The target is a helix-turn-helix protein from Propionibacteriales.

Target sequence: MTPNLTEAEMAERRRVGATITELRKKAGWRADQFANHIGISRPYLSNIEAGRKPITKVLLARIADALDVPQIAIARPELFDQAA

Starting antibody Fv, with heavy (HC) and light (LC) chains each numbered sequentially: VH: QVQLPESGPRLVKPSETLSLTCSVSGESISTTPSRFTWIRQHPGKGLEWIGNIFNGGITAYSPSLKTRLTISIDTSKNQFYLRLNSATAADTAVYYCARLKFRFDDDDGEFEPKAVWGQGTTVTVSS VL: DIVMTQSPLSLPVTPGEPASISCRSSQSRSRKYTIHFLDWYLQKPGQSPQLLIYLTSDRASGVPDRFSGSGSGTYFTLKISRVEAEDVGVYYCMQSTMKNKTFGQGTKVEIK

Folding the sequences together gives this model.
Amino acid sequence: MTPNLTEAEMAERRRVGATITELRKKAGWRADQFANHIGISRPYLSNIEAGRKPITKVLLARIADALDVPQIAIARPELFDQAA
Amino acid sequence: QVQLPESGPRLVKPSETLSLTCSVSGESISTTPSRFTWIRQHPGKGLEWIGNIFNGGITAYSPSLKTRLTISIDTSKNQFYLRLNSATAADTAVYYCARLKFRFDDDDGEFEPKAVWGQGTTVTVSS
Amino acid sequence: DIVMTQSPLSLPVTPGEPASISCRSSQSRSRKYTIHFLDWYLQKPGQSPQLLIYLTSDRASGVPDRFSGSGSGTYFTLKISRVEAEDVGVYYCMQSTMKNKTFGQGTKVEIK
Repeated sequence: MTPNLTEAEMAERRRVGATITELRKKAGWRADQFANHIGISRPYLSNIEAGRKPITKVLLARIADALDVPQIAIARPELFDQAA
Repeated sequence: QVQLPESGPRLVKPSETLSLTCSVSGESISTTPSRFTWIRQHPGKGLEWIGNIFNGGITAYSPSLKTRLTISIDTSKNQFYLRLNSATAADTAVYYCARLKFRFDDDDGEFEPKAVWGQGTTVTVSS
Repeated sequence: DIVMTQSPLSLPVTPGEPASISCRSSQSRSRKYTIHFLDWYLQKPGQSPQLLIYLTSDRASGVPDRFSGSGSGTYFTLKISRVEAEDVGVYYCMQSTMKNKTFGQGTKVEIK
């Protein structure tokens, strides 16, 4: 959980997570298979899909590549502004 | 320390199957997400990617070799394999295996690629 | 298929001077802010290739900070701010997707 997120940032995390879930399911991946395929733990994938954790630029690129979709289909690039 | 020696026949006759084994020592190939890769280098030329297999069995093959190519993995032997059917002189090359381990860590979010290469084995396809 | 074209193919260098190698993709791989899986490898004489740069600009562990990578879209650059004698060898760019990996032709860097 990241304290002090704006309402818009929280909504965008949930939208991105839901999009990943739907694209993954349509491609026929179980969550554990997909997590292994893209190089993350199953709990980390769960947190991303639920919007509890943000997706990183690199992980977005890998997920989009694995699902054969453009990165922008999952998330707009400005989400990855350089916040510390 | 992780090592990836390549082994197999150094001479293959045209039309026969080129078969190589990469033996992984110093780590288990079943324990973390990893990509196990075959790359070759023709005499006097640059590097060419052949294909890879993930430790879960999913493969990706170079489009130019796909119809002749099989990459497989045996986690119980800690090995992965290259089979290239219908060999021709154009398949003469130094063949490398490599393991790319990369991981997104939930605690620090860092992507860390770690690559280990075999030393390479020369395969000649000739009558 | 994507073709990766390196320039120059041969790069004679003087130690202490900067050097630059470019790599161009035949297909656009990016929109603004998109991360590219574009790597740079060095194959020193008689050795297996070693990773220098990944994700366009990130240095692999143990790689000196005189190496830097940049680029986006179809054009990528590896720079060496001050060439050292140990930097000789053949440099390859490689684009990577889950389905395919394509190396450039290589750039041979050698001392004048």

All structures and outcomes here are computed predictions, not laboratory measurements.

## Round 1: HC 32 and 106

HC p.Thr32Arg and p.Asp106Glu change two residues with no steady target contact. Predicted binding is essentially unchanged, so the starting design remains the parent sequence, the running best on which edits are made.

HC Arg32 finds no partner. HC Glu106, one carbon longer than aspartate, hydrogen-bonds to target Ser41 and rests against target Tyr44. Meanwhile, HC Phe102 loses contact with target Arg62, which may offset the benefit.

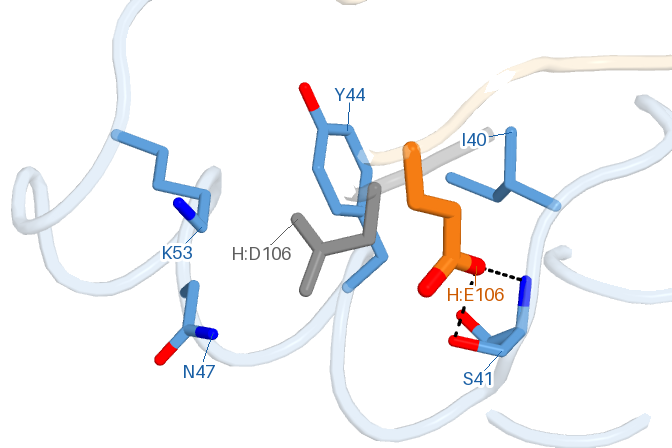
HC p.Asp106Glu near target Ser41 and Tyr44, with the old side chain gray, the new one orange and target residues blue. Dashes in these pictures mark polar contacts in a single prediction; the description keeps to bonds found in a majority of the models.

## Round 2: HC 111, LC 55 and 97

HC p.Phe111Tyr and LC p.Leu55Phe alter two residues lying against target Val58, while LC p.Thr97Pro replaces one grazing target Asp65. The set is predicted to destabilize the complex.

No reliable pose emerges. Crowding by LC Phe55 or a proline-stiffened loop could be responsible.

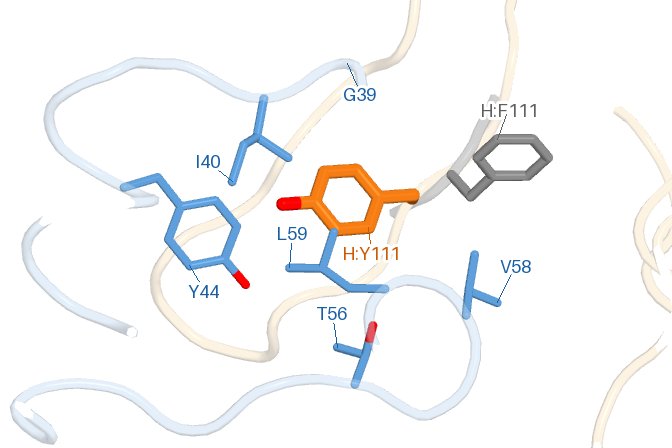
HC p.Phe111Tyr with target Thr56, Val58 and Leu59.

## Round 3: LC 33 and 35

LC p.Tyr33Phe removes a hydroxyl near target Pro77. LC p.Ile35Asn replaces a residue that touches target Lys57 and Ala61 and hydrogen-bonds through its backbone to target Gln71. The predicted loss is large.

The new contacts are uncertain, but polar asparagine is probably a poor substitute for isoleucine's hydrophobic packing.

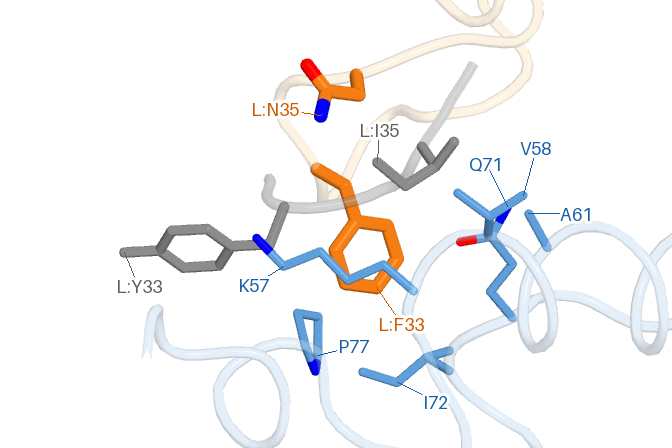
LC p.Tyr33Phe and p.Ile35Asn, overlaid on the parent pose near target Lys57, Ala61 and Pro77.

## Round 4: LC 37, 97 and 98

The edits are LC p.Phe37Ile, p.Thr97Asp and p.Met98Ser. LC Phe37 lies against target Ala61 and Arg62, LC Thr97 brushes target Asp65, and LC Met98 contacts target His37, Asp65 and Ala66. The modelled interface deteriorates.

The variant cannot be placed confidently. Two smaller side chains may sacrifice packing, and the added acid may repel target Asp65.

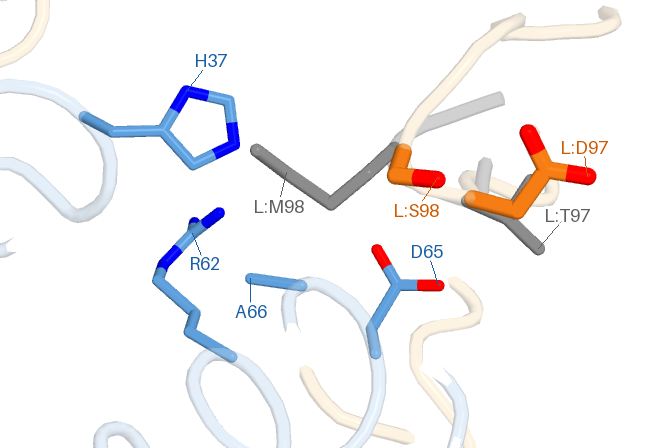
LC p.Met98Ser and p.Thr97Asp with target His37, Asp65 and Ala66.

## Round 5: HC 102 and 111, LC 33

HC p.Phe102Met, HC p.Phe111Tyr and LC p.Tyr33Thr change rings that touch target Arg62, Val58 and, faintly, Pro77, respectively. Predicted binding is reduced.

Giving up two aromatic rings may cost contact surface, though there is no dependable structure to confirm it.

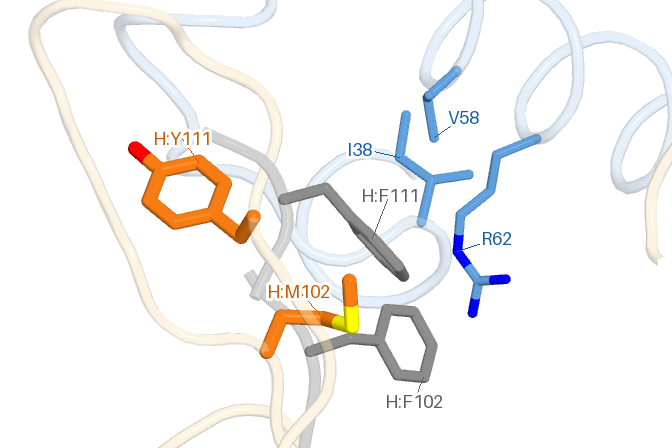
HC p.Phe111Tyr and p.Phe102Met, overlaid on the parent pose near target Val58 and Arg62.

## Round 6: HC 104, LC 99

HC p.Phe104Tyr adds a hydroxyl to the ring on target Ile40, and LC p.Lys99Asn replaces a lysine with no steady partner. The pair is predicted to be damaging.

With the pose unresolved, contacts offer no explanation. One possibility is that the lysine's charge complements target Asp65, which lies near its loop.

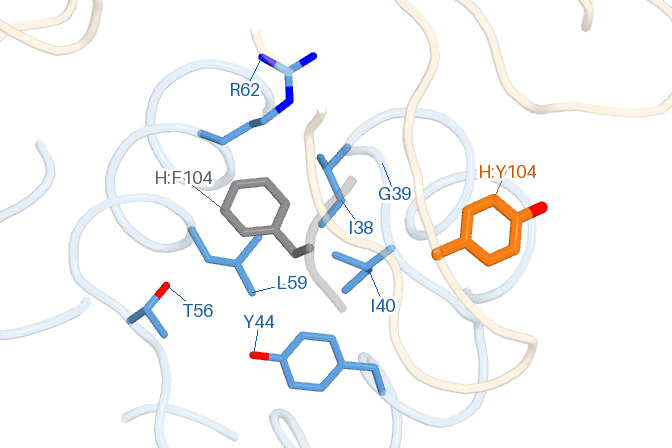
HC p.Phe104Tyr, overlaid on the parent pose near target Ile40, Tyr44 and Thr56.

## Round 7: HC 102, 104 and 106

HC p.Phe102Trp and p.Phe104Asp replace the rings on target Arg62 and Ile40, while HC p.Asp106Tyr changes an unengaged residue. The result is a predicted loss.

The geometry is uncertain, but placing a charge against hydrophobic target Ile40 is a likely cost.

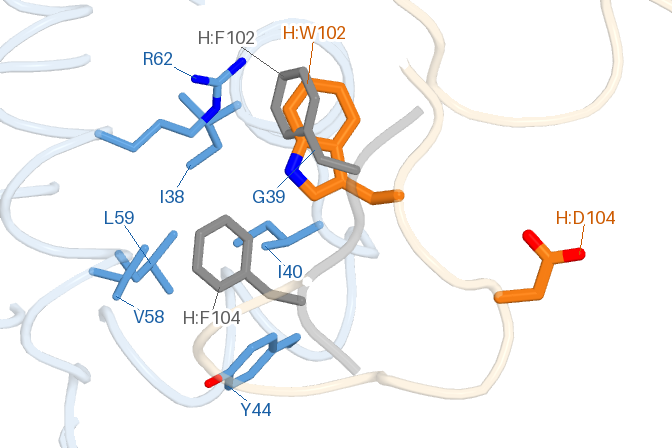
HC p.Phe102Trp and p.Phe104Asp, overlaid on the parent pose near target Ile40 and Arg62.

## Round 8: HC 106, LC 97

HC p.Asp106Arg reverses a charge that has no steady partner, and LC p.Thr97Ile removes a hydroxyl beside target Asp65. Predicted binding is sharply reduced.

No trustworthy pose results. The arginine might repel nearby target Lys53, or isoleucine might suit its acidic neighbour poorly.

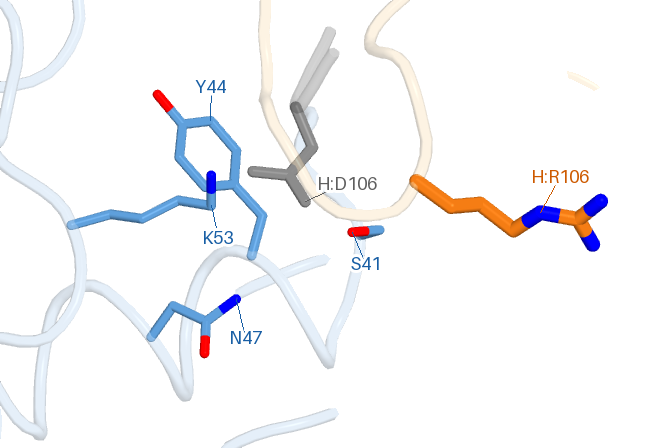
HC p.Asp106Arg, overlaid on the parent pose near target Tyr44 and Lys53.

## Round 9: HC 104, LC 37 and 97

HC p.Phe104Tyr returns at the target Ile40 contact. It comes with LC p.Phe37Leu, against target Ala61 and Arg62, and LC p.Thr97Gly, beside target Asp65. Together they are predicted to destabilize the complex.

The contacts cannot be read reliably. Leucine may cover less surface than the ring, and glycine may loosen its loop.

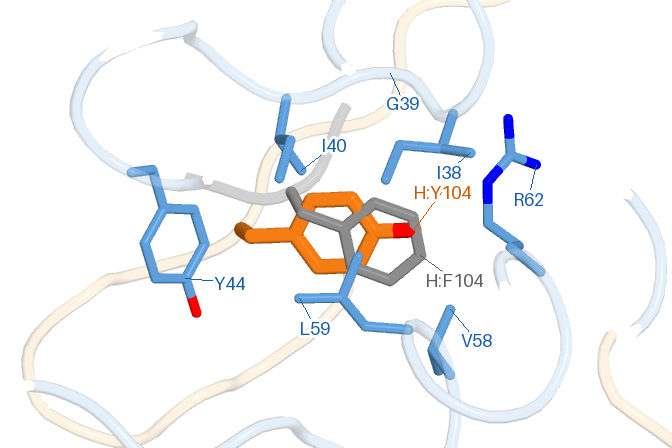
HC p.Phe104Tyr with target Gly39, Ile40 and Tyr44.

## Round 10: HC 56, LC 37 and 55

HC p.Gly56Tyr changes a residue skimming target Asn36, while LC p.Phe37Tyr and p.Leu55Tyr change those covering target Val58, Ala61 and Arg62. With these tyrosines, the modelled interface deteriorates.

Their placement is unclear, but added bulk and hydroxyls may fit badly against the target's helices.

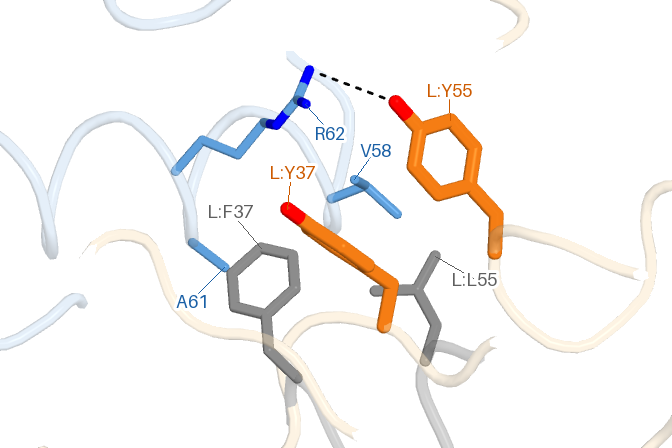
LC p.Phe37Tyr and p.Leu55Tyr with target Val58, Ala61 and Arg62.

## Round 11: HC 103, LC 33

HC p.Arg103Leu replaces a residue without lasting target contact, and LC p.Tyr33Val one that just reaches target Pro77. Predicted binding is reduced.

Such sparse contacts do not explain the result, and the variant has no clear pose. Either residue might help shape its loop.

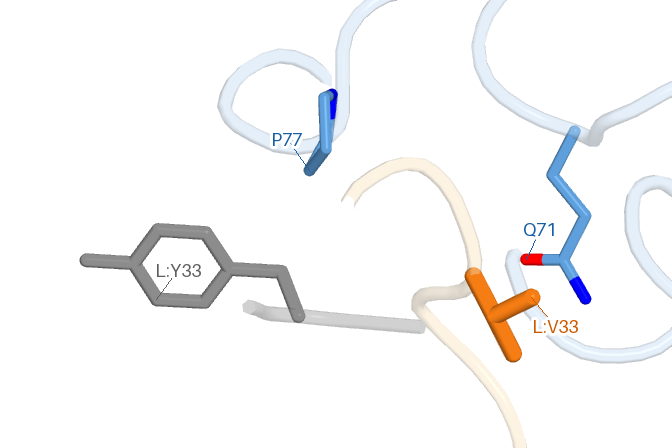
LC p.Tyr33Val, overlaid on the parent pose near target Gln71 and Pro77.

## Round 12: LC 33 and 55

LC p.Tyr33Thr and p.Leu55Val shorten the side chains near target Pro77 and on target Val58. The combination is predicted to be damaging.

Valine may fall short of target Val58, although the pose is too uncertain to tell.

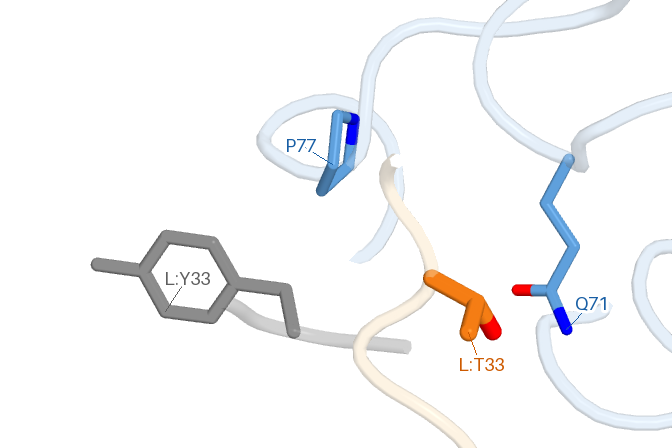
LC p.Tyr33Thr, overlaid on the parent pose near target Gln71 and Pro77.

## Round 13: LC 35 and 55

LC p.Ile35Val trims the side chain on target Lys57 and Ala61, and LC p.Leu55Asn makes the one on target Val58 polar. A predicted loss follows.

Both could erode hydrophobic packing along this helix, but the new contacts are unresolved.

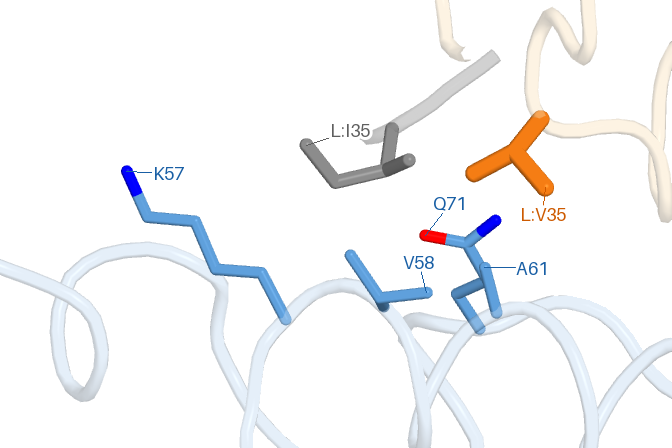
LC p.Ile35Val, overlaid on the parent pose near target Lys57 and Ala61.

## Round 14: LC 37, 55 and 97

LC p.Phe37Pro and p.Leu55Phe rework the residues over target Val58, Ala61 and Arg62, alongside LC p.Thr97Ile near target Asp65. These edits are predicted to destabilize the complex.

No convincing pose is found. Proline is a plausible culprit, since it removes an aromatic face and constrains the backbone.

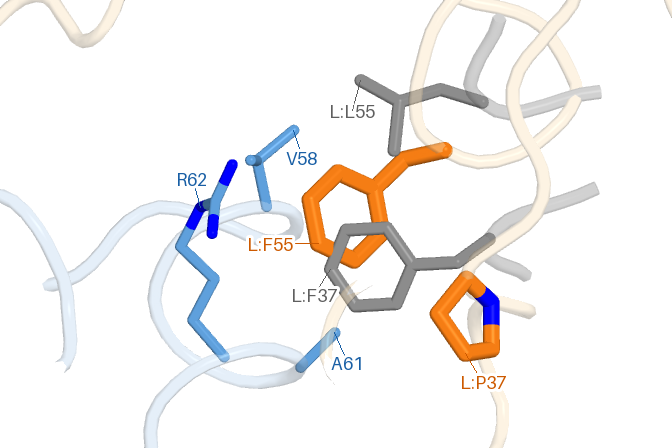
LC p.Leu55Phe and p.Phe37Pro with target Val58, Ala61 and Arg62.

## Round 15: HC 104 and 106, LC 36

HC p.Phe104Tyr, HC p.Asp106Glu and LC p.His36Leu are made on what is still the starting design. Of the old residues, only HC Phe104 has a steady contact, with target Ile40. Predicted binding is greatly improved, and this becomes the parent sequence.

The pose shifts. HC Tyr104 nestles among target Ile40, Tyr44, Thr56, Val58 and Leu59, hydrogen-bonds to that threonine, and pairs its backbone with that of target Gly39. HC Glu106 leans on target Tyr44, while LC Leu36 has no steady contact.

Elsewhere, LC Phe37 trades target Arg62 for Lys57, and LC Lys99 gains a backbone hydrogen bond to target Asp65. LC Ile35 and Met98 let go of target Ala61 and His37, respectively.

Tyrosine seems well suited to a hydrophobic patch with a polar edge. Yet it accompanies predicted losses in rounds 6 and 9, and HC Glu106 brings no clear gain in round 1, so the credit belongs to the combination.

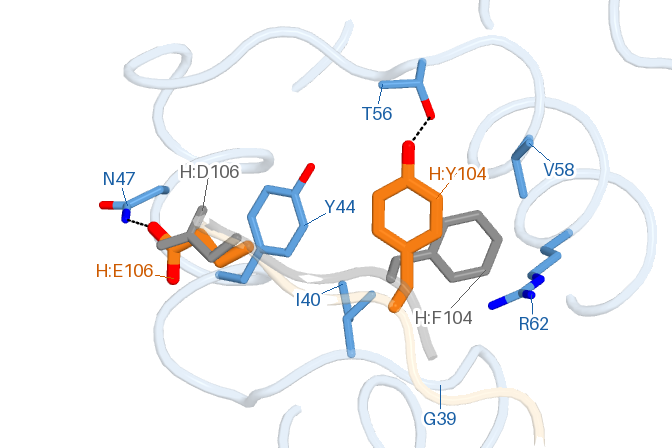
HC p.Phe104Tyr and p.Asp106Glu with target Gly39, Ile40, Tyr44 and Thr56.

## Round 16: HC 102, LC 98

HC p.Phe102Val removes a ring now spanning target His37, Ile38, Gly39 and Arg62. LC p.Met98Ile changes a residue that only grazes target Asp65. The pair is predicted to be severely damaging and is dropped.

The pose is uncertain, but valine is probably too small to cover the same surface.

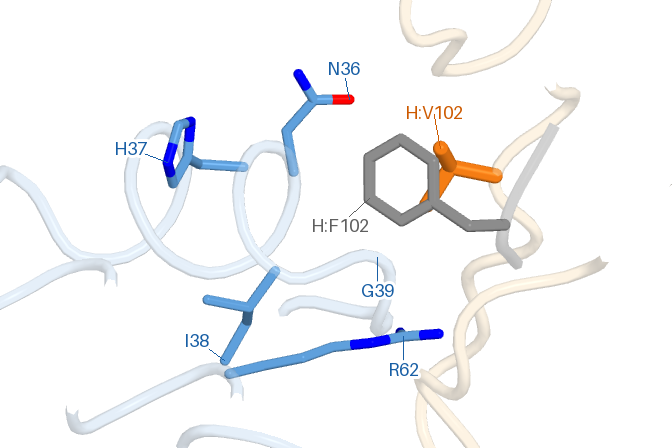
HC p.Phe102Val, overlaid on the parent pose near target His37, Ile38, Gly39 and Arg62.

## Round 17: HC 33, 55 and 102

HC p.Phe102Lys replaces the same ring, joined by HC p.Pro33Thr on target Gly39 and HC p.Asn55Ser at the edge of target Asn36. The modelled interface deteriorates badly, and the parent sequence stays.

Lysine may both lose packing and repel target Arg62, though no reliable structure shows this.

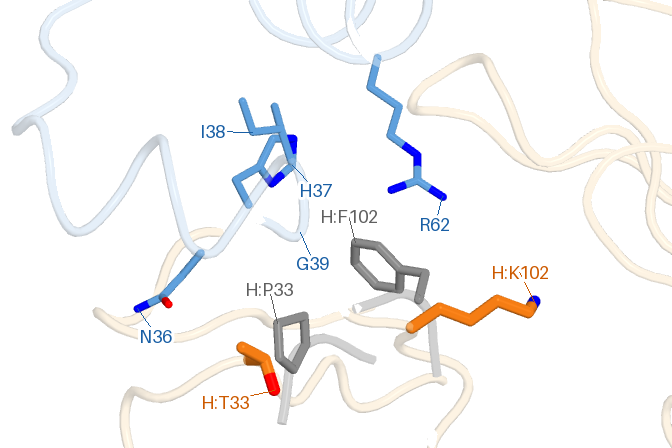
HC p.Phe102Lys and p.Pro33Thr with target His37, Gly39 and Arg62.

## Round 18: HC 30 and 111

HC p.Ser30Thr changes a residue without a steady partner, and HC p.Phe111Trp enlarges the ring now resting on target Arg62. The pair is predicted to be advantageous and joins the parent sequence.

Neither new residue touches the target consistently, but HC Glu106 now packs against target Lys53. The benefit may therefore be indirect, perhaps through loop positioning.

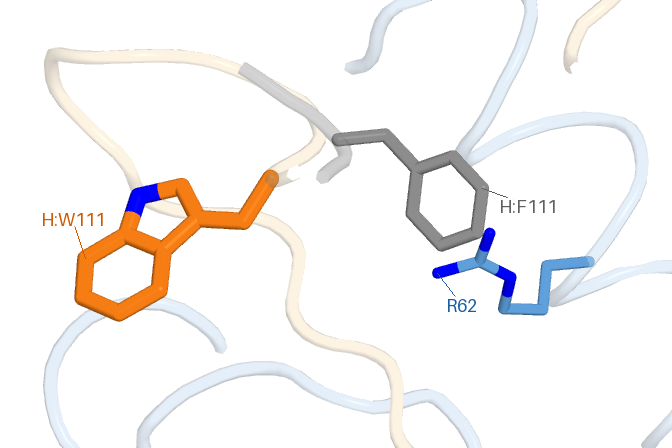
HC p.Phe111Trp with target Arg62.

## What the predictions favor

The best design comes from round 18, a large predicted gain over the start. It carries HC p.Ser30Thr, p.Phe104Tyr, p.Asp106Glu and p.Phe111Trp, plus LC p.His36Leu, and its interface is modelled with confidence.

Final sequence: VH: QVQLPESGPRLVKPSETLSLTCSVSGESITTTPSRFTWIRQHPGKGLEWIGNIFNGGITAYSPSLKTRLTISIDTSKNQFYLRLNSATAADTAVYYCARLKFRYDEDDGEWEPKAVWGQGTTVTVSS VL: DIVMTQSPLSLPVTPGEPASISCRSSQSRSRKYTILFLDWYLQKPGQSPQLLIYLTSDRASGVPDRFSGSGSGTYFTLKISRVEAEDVGVYYCMQSTMKNKTFGQGTKVEIK

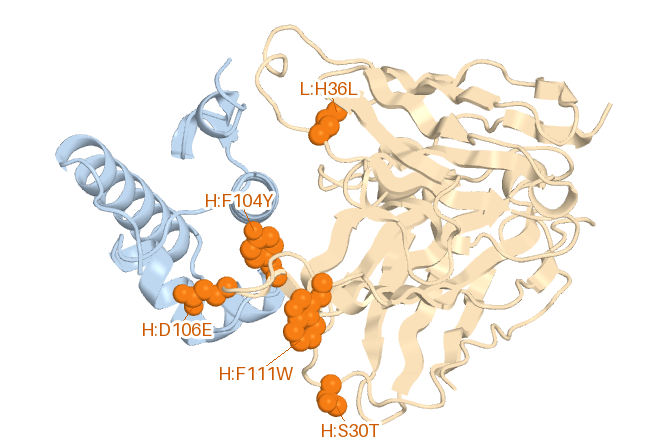
The final complex, with the target pale blue, the binder pale orange and side chains that differ from the start as orange spheres.

The predictions favor an aromatic core, with HC Phe102 across target His37 to Gly39 and HC Tyr104 in the patch around target Ile40, hydrogen-bonded to target Thr56. Hydrophobic side chains flank it. LC Ile35, Phe37 and Leu55 together cover the helix bearing target Lys57, Val58 and Ala61, while HC Phe54 and Ile58 meet target His37.

Around this core, they favor complementary polar groups. HC Glu106, HC Glu110 and LC Lys99 form salt bridges with target Lys53, Arg62 and Asp65, respectively, and HC Thr31 and Asn55 hydrogen-bond to target Asn36.

Because the edits come in groups, individual warnings are tentative. The predictions disfavor replacing HC Phe102 or LC Tyr33, Ile35, Phe37, Leu55, Thr97 and Met98. They also argue against an acid at HC 104, a positive charge at HC 106, and losing the lysine at LC 99.